Side-chain changes in a minibinder against a clostridial carrier domain

The binder covered a largely helical surface of a carrier domain-containing protein from Clostridia, where a hydrophobic patch of methionine, leucine and isoleucine lay beside charged side chains and a loop with exposed backbone.

Target sequence: MVFEKLKEIFGRVMPQCDPATITMDSVLATDLGVDSLNMMLLAITVEDEFKIRFSSDAKLETVKDIVDYVEANAK

Starting design, a 70-residue minibinder: SEEELLEKIRKLLRQALEARKKGDKEAEKKLKKEIAEVAKEYLETNPSSPHEEMLGQFMPIFVKAEMASQ

Modelled complex:
């Protein structure tokens, strides 16, 4: 559920990204080519959609890192 | 004022995403420059402080890249 919603968010932030290539193990910067601007856009979209705030020390390297953070912090 | 700058950056980021969704490339380009300017001010006024939000991890990288593209 979180992972499927996250793929939808990726499609909105990075419309050139093929959602079929996204897995839990995908590395954001290298496998998916998420640059610093797109990271900020992705992060605020996830925060708004799930009504959370990523902490300053959150390590968001993979898709799984985002999913795990959301599952731990969203209600 | 740190909170004011962060809220302004978040608002500009939301506007940039909306411009992207509409295909308004000129608006997005202008907003990217504005985001970089506000982010630079934020980083300069808070150089040693722990940033309260994850955006602080990516702002320095973004500002450097945007300034290099000028």
């Amino acid at each position: 559920m979180v992972f499927e919603k996250l793929k939808e968010i990726f499609g909105r932030v990075m419309p050139q990204c093929d959602p079929a290539t996204i897995t839990m193990d995908s590395v954001l910067a290298t496998d998916l080519g998420v640059d610093s601007l797109n990271m900020m856009l992705l992060a605020i979209t996830v925060e708004d959609e799930f009504k959370i705030r990523f902490s300053s020390d959150a390590k968001l390297e993979t898709v799984k890192d985002i999913v795990d953070y959301v599952e731990a912090n969203a209600k | 004022s740190e909170e004011e700058l962060l809220e302004k950056i978040r608002k500009l980021l939301r506007q940039a995403l909306e411009a992207r969704k509409k295909g308004d490339k000129e608006a997005e380009k202008k907003l990217k420059k504005e985001i970089a300017e506000v982010a630079k001010e934020y980083l300069e006024t808070n150089p040693s402080s722990p940033h309260e939000e994850m955006l602080g991890q990516f702002m320095p990288i973004f500002v450097k890249a945007e300034m290099a593209s000028q």

In the starting design, binder Leu13, Leu55, Phe58 and Phe62 gathered around target Met40, while binder Arg10 and Arg14 formed salt bridges with target Glu47 and Asp48. Each candidate was made from the best design so far, called the template. All structures and binding effects described here, however plausible, were computed and not measured.

What E52D, I61M and F62I were predicted to do to binding was weaken it. In the binder's third helix, Ile62 kept target Met40 but gave up the phenylalanine's contact with target Leu37 and its backbone hydrogen bond to Ser36, a residue Met61 only grazed. New backbone hydrogen bonds to the target loop, one from Asp52, apparently did not make up for the thinner packing.

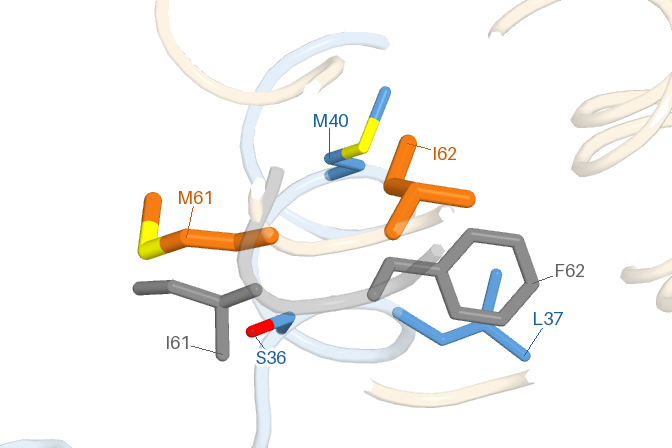
F62I and I61M are shown with old side chains in gray, new ones in orange, and target Ser36, Leu37 and Met40 in blue. Dashes in these pictures mark polar contacts in a single prediction; the description keeps to bonds found in a majority of the models.

The R14V, R20P and F62H changes seemed to hurt predicted binding badly, and no reliable complex emerged. In the template, binder Arg14 had paired with target Asp48, Arg20 had hydrogen-bonded to target Asn38 and the Val13 backbone, and Phe62 had covered target Leu37 and Met40. Valine and proline cannot supply those polar bonds, and proline may also have distorted the first helix.

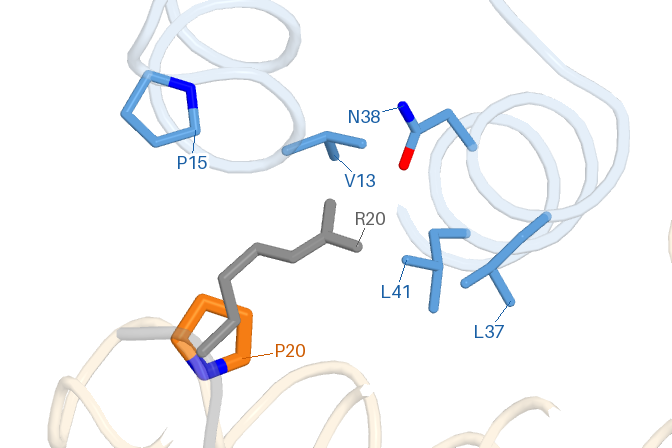
R20P is overlaid on the template's pose, near target Val13, Pro15 and Asn38.

Adding R14P, R20V and F58L to the binder was expected to make binding much weaker. The binder's placement was uncertain, so its new contacts could not be read. The same two arginines were gone, a proline again sat within a helix, and leucine offered less surface than the Phe58 ring that had rested on target Met39 and Met40.

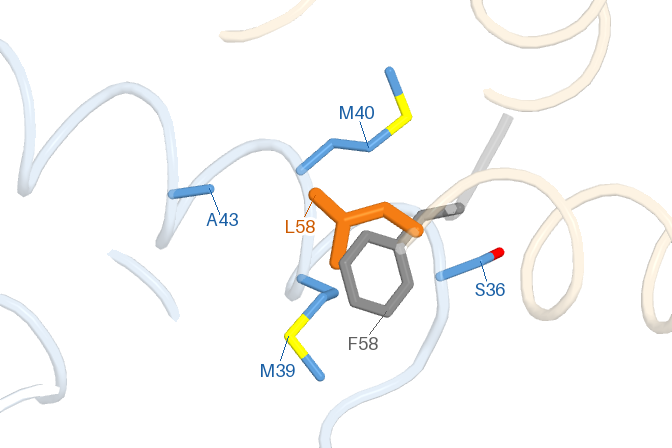
F58L is shown with target Ser36, Met39, Met40 and Ala43.

Introducing F58V, I61Q and F62S sharply lowered the computed affinity and left no dependable pose. The original residues had formed a hydrophobic face on the third helix, spanning target Ser36, Leu37, Met39 and Met40. Smaller or polar replacements probably left too little to bury that patch.

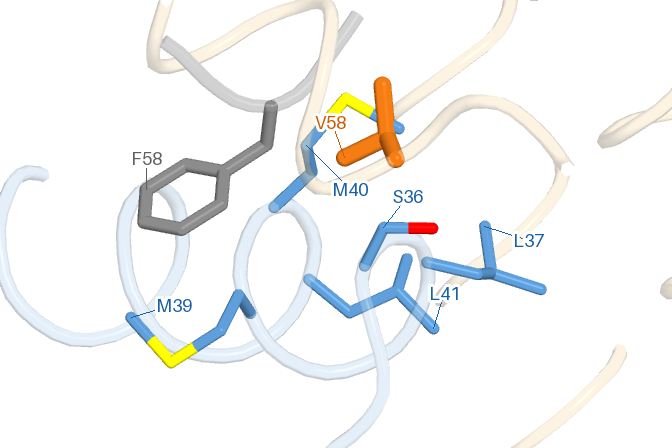
F58V is overlaid on the template's pose, beside target Ser36, Met39 and Met40.

What E53D, M54I and I61G did to predicted binding was strengthen it greatly. Binder Glu53 had only brushed the target loop, whereas the shorter Asp53 formed a salt bridge with target Arg53. Binder Ile54 kept the methionine's contacts with target Phe54 and Leu60, though not Ala43, and Gly61 gave up most contact with target Ser36. Binder Arg10 also gained packing against target Ile44. The new charge pair was a plausible contributor, but no change was tested alone. This candidate became the template.

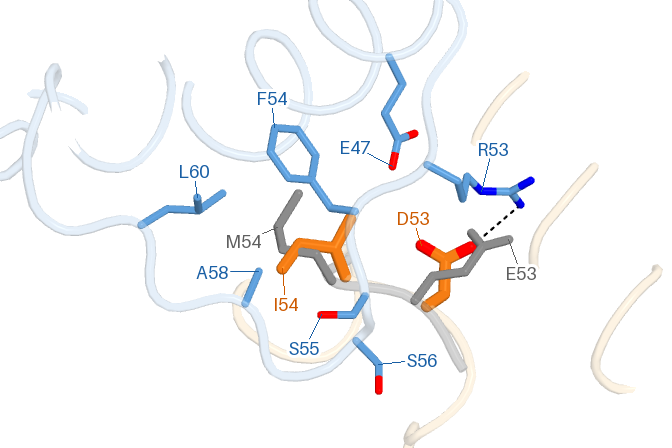
M54I and E53D are shown with target Arg53, Phe54 and Leu60.

The R10Y, Q57H and F62P changes appeared very harmful to modelled binding, yielding no trustworthy arrangement of the two chains. They removed the arginine paired with target Glu47, the glutamine bonded to the backbone of target Ser56 and Ala58, and the ring over target Leu37 and Met40. Any of these losses, or a proline in the third helix, could have been responsible.

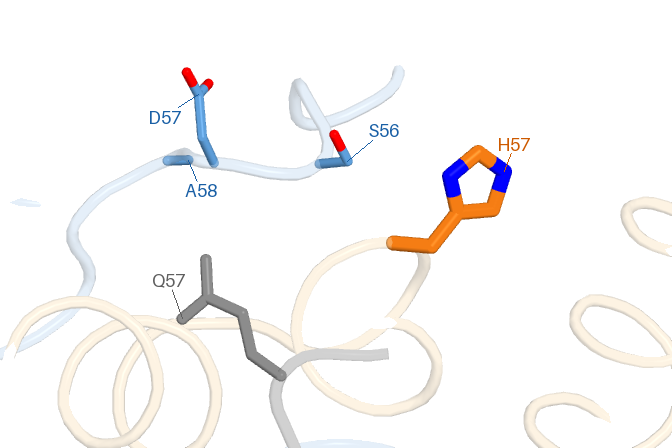
Q57H is overlaid on the template's pose, next to target Ser56, Asp57 and Ala58.

With V38A, L55V and M59L added, binding was expected to be weaker. Binder Leu55 had reached both target Met40 and Ile44, but the shorter valine reached only Met40, and binder Phe58 lost its contact with target Ser36. Closer packing of Leu59 against target Met40 seemingly did not compensate. Binder position 38 had no lasting contact with the target before or after.

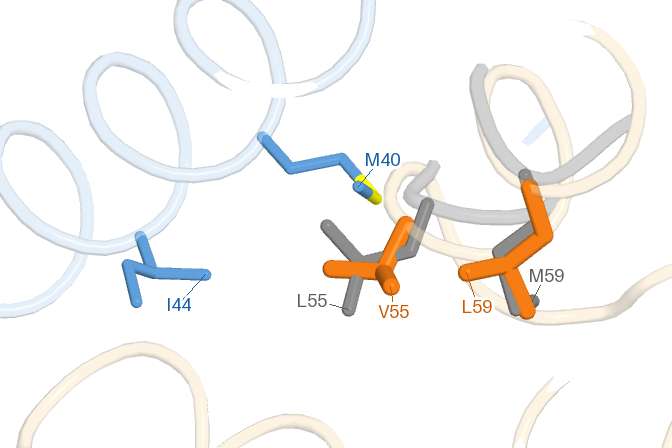
L55V and M59L are shown with target Met40 and Ile44.

Introducing K33R, E52D and F58Y kept the predicted affinity about the same, and the changes were not carried forward. Binder Tyr58 lay against target Ser36, Met39 and Met40 just as the phenylalanine had, suggesting room for the added hydroxyl. Binder position 33 still made no steady contact, and Asp52 only skimmed the target loop.

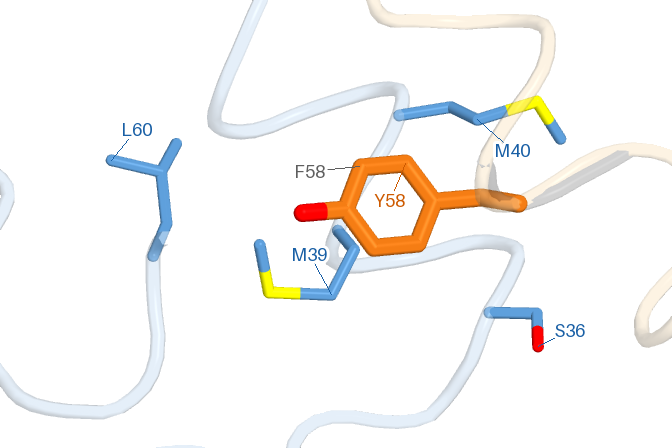
F58Y is shown with target Ser36, Met39, Met40 and Leu60.

The predicted effect of H51E, E52D and D53E was to weaken binding. Restoring glutamate at binder position 53 removed the salt bridge with target Arg53, which suggested that the placement of the carboxylate mattered as well as its charge. However, Glu51 also lost the backbone hydrogen bond that His51 had made to target Ser56, so the cost could have been shared. Binder position 52 remained marginal.

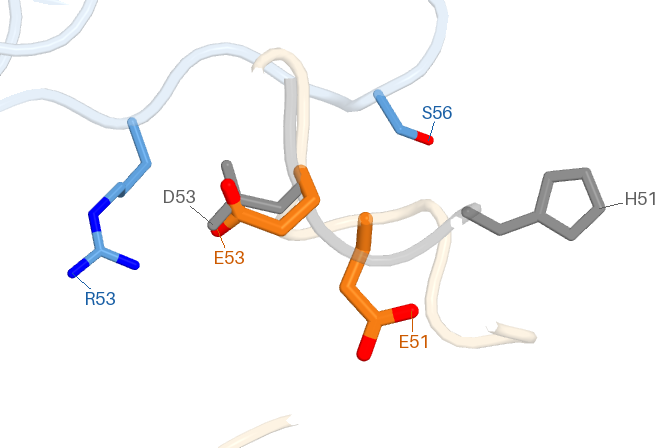
D53E and H51E are shown with target Arg53 and Ser56.

The L17M, P50A and L55V changes seemed to hurt computed binding. Binder Met17 extended the leucine's contact with target Val13 to Arg12 and Leu41, while position 50 stayed off the interface. Binder Val55 again fell short of target Ile44, and Gln57 lost its hydrogen bond to target Ala58. Both candidates carrying L55V had now fared worse, consistent with a need for leucine's reach.

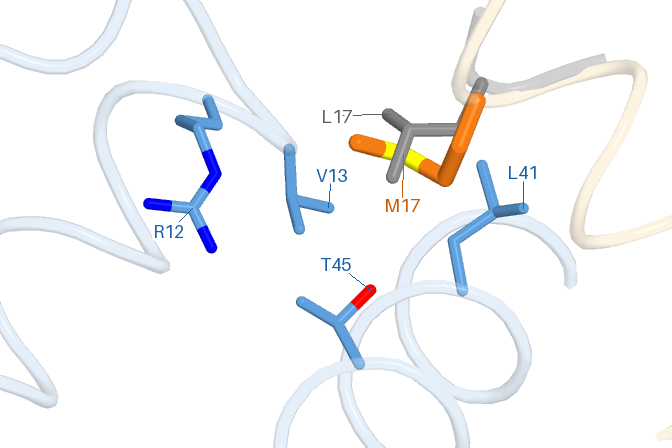
L17M is shown with target Arg12, Val13, Leu41 and Thr45.

Adding R14K, L17W and R20I was predicted to make binding far weaker. Binder Lys14 kept the positive charge but not the salt bridge to target Asp48, and Ile20 could not replace the arginine's hydrogen bonds to target Val13 and Asn38. Trp17 lay against target Arg12 and Val13, but the binder shifted and its Phe58 left target Ser36. The two arginines may have helped hold the first helix in register.

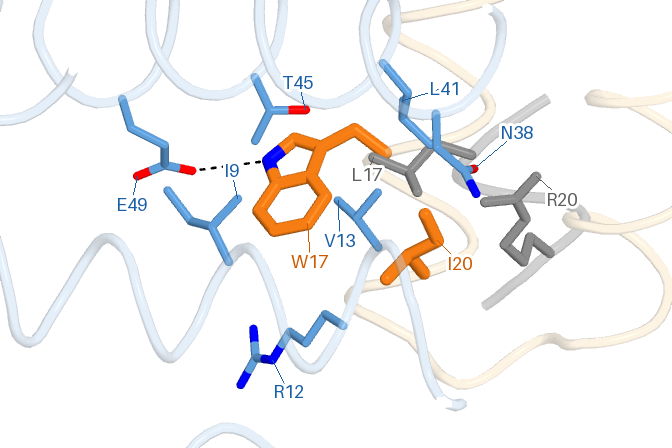
L17W and R20I are shown with target Arg12, Val13, Asn38 and Leu41.

Introducing I54F, F58G and F62I greatly lowered the modelled affinity. The new ring at binder position 54 added contacts with target Met39 and Ala43, and Ile62 still met target Leu37 and Met40. Gly58, however, gave up nearly all the packing of the former ring, and binder Asp53 lost its salt bridge. Extra bulk at position 54 apparently could not offset those losses.

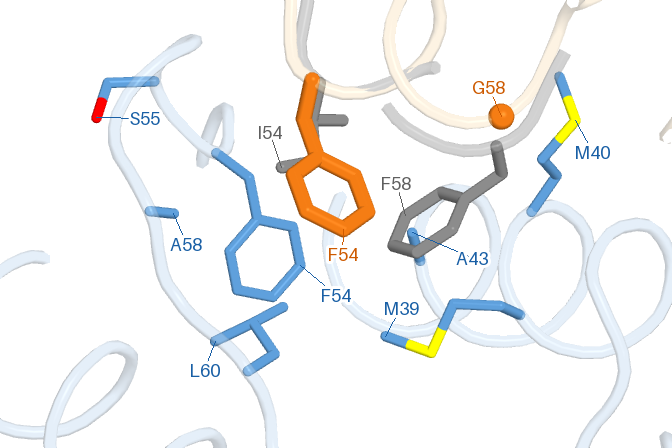
I54F and F58G are shown with target Met39, Met40, Ala43, Phe54 and Leu60.

What E52Y, I54M and Q57S were computed to do to binding was weaken it severely. Binder Ser57, presumably too short, lost the glutamine's hydrogen bonds to the backbone of target Ser56 and Ala58. Binder Met54 retained target Phe54 but not Leu60, and Tyr52 engaged target Ser56 as faintly as glutamate had. A looser hold on the target loop was the likely cause.

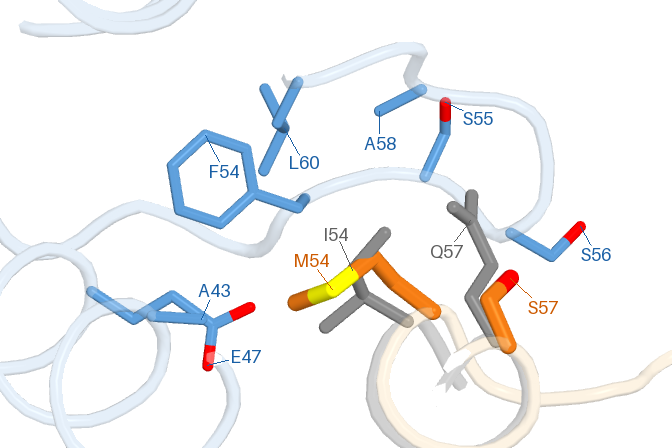
I54M and Q57S are shown with target Phe54, Ser56, Ala58 and Leu60.

The R10L, H51Q and F62D changes seemed to do great harm to predicted binding, and no clear binding mode was found. Binder Leu10 could not pair with target Glu47, and Asp62 put a charge where a ring had covered target Leu37 and Met40, a setting in which a carboxylate is costly to bury. Whether Gln51 could keep the backbone bond to target Ser56 was unknown.

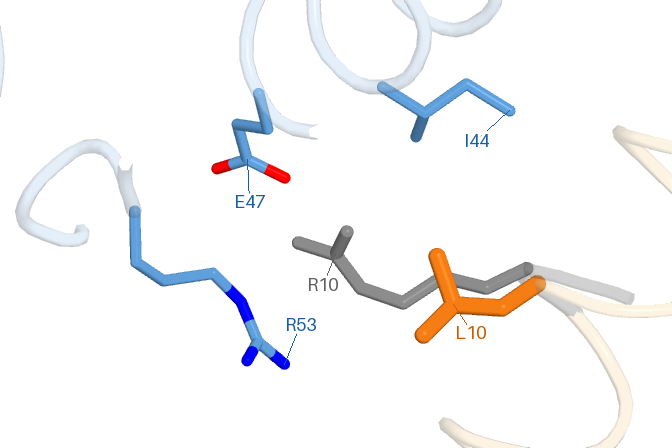
R10L is overlaid on the template's pose, near target Ile44, Glu47 and Arg53.

Adding L13F, E52L and I54V was expected to make binding weaker. Binder Phe13 added target Leu37 to the leucine's contacts with Met40, Leu41 and Ile44, and binder Arg14 and Phe58 also gained packing. In exchange, the smaller Val54 lost target Leu60 and binder Leu17 lost target Val13, while Leu52 remained peripheral. With both gains and losses, the contacts did not clearly explain the result.

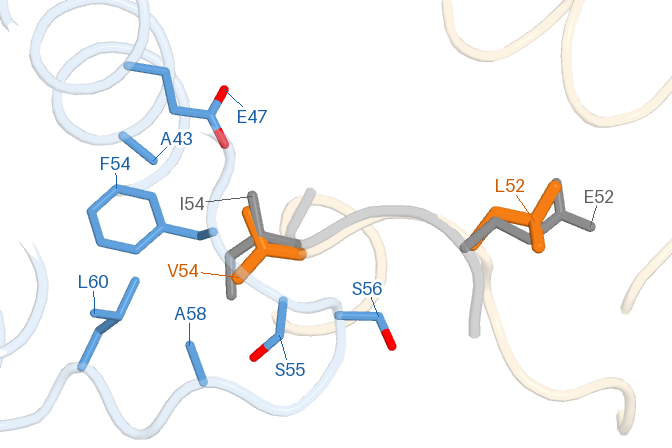
I54V and E52L are shown with target Phe54, Ser56 and Leu60.

Introducing L13Y, K32A and I54M lowered the predicted affinity steeply and left the complex poorly defined. Binder Leu13 had sat among target Met40, Leu41 and Ile44, where a tyrosine hydroxyl would probably lack a partner. Ala32 removed the long lysine side chain that had leaned on target Leu37, and methionine again replaced the isoleucine facing target Phe54 and Leu60. These effects could not be separated.

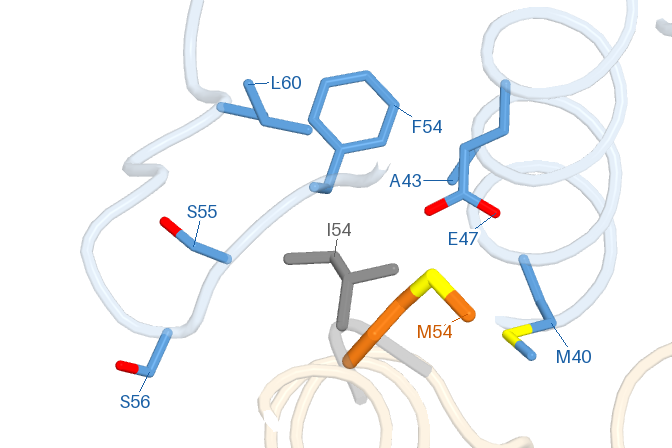
I54M is shown with target Ala43, Phe54 and Leu60.

The modelled effect of R10E, L17V and K21R was to weaken binding greatly, with no credible pose. Binder Arg10 had paired with target Glu47 despite lying near target Arg53, and a glutamate there would probably repel Glu47. Val17 shortened the side chain that had touched target Val13, while Arg21 preserved a positive charge that had been close to target Arg12.

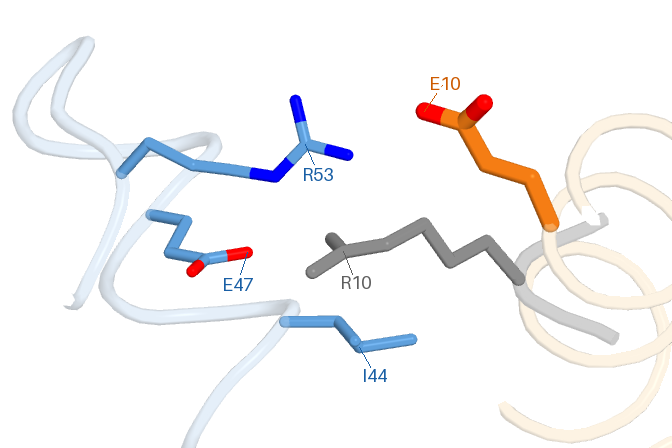
R10E is overlaid on the template's pose, beside target Ile44, Glu47 and Arg53.

The K21V, F58Y and M67E changes seemed to help predicted binding, and this candidate became the template. Where binder Lys21 had placed a like charge near target Arg12, Val21 rested against that arginine. Tyr58 kept the ring's contacts with target Ser36, Met39 and Met40, and binder position 67 had no persistent contact in either form. Since F58Y had earlier appeared in a neutral candidate, relief of repulsion by K21V was a reasonable explanation, although it was not isolated.

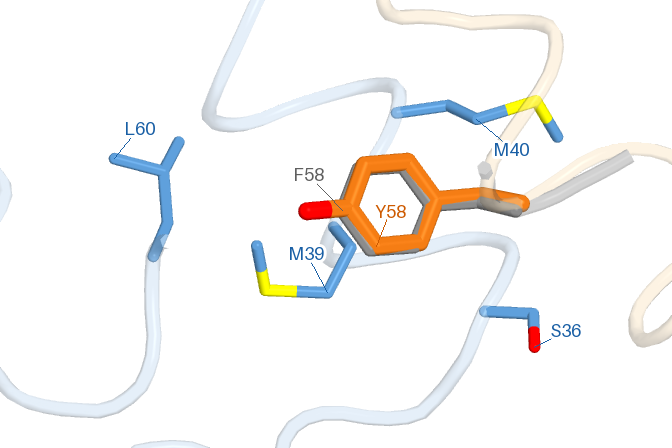
F58Y is shown against target Ser36, Met39, Met40 and Leu60.

That candidate was the best design overall. It carried K21V, E53D, M54I, F58Y, I61G and M67E, had a confidently modelled interface, and was predicted to bind far better than the starting design.

Final design: SEEELLEKIRKLLRQALEARVKGDKEAEKKLKKEIAEVAKEYLETNPSSPHEDILGQYMPGFVKAEEASQ

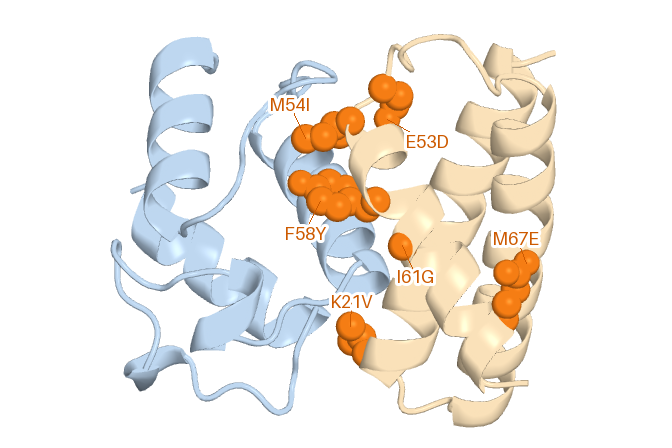
The whole final complex is shown with the target in pale blue, the binder in pale orange, and side chains that differ from the start as orange spheres.

Because changes always came in groups, the preferences at single positions remained inferences. The predictions favored a hydrophobic center over target Met40 and its neighbors, built from leucines at binder positions 13 and 55, phenylalanine or tyrosine at 58, and phenylalanine at 62. Along the target loop, they favored binder Asp53 opposite target Arg53, binder Ile54 against target Phe54 and Leu60, and binder Gln57 reaching the backbone. On the first helix, they favored arginines at 10, 14 and 20 for target Glu47, Asp48 and Asn38, respectively, and an uncharged side chain at 21 beside target Arg12. They disfavored prolines within the helices, smaller or charged residues in the hydrophobic center, and added bulk obtained at the expense of the surrounding salt bridges and hydrogen bonds.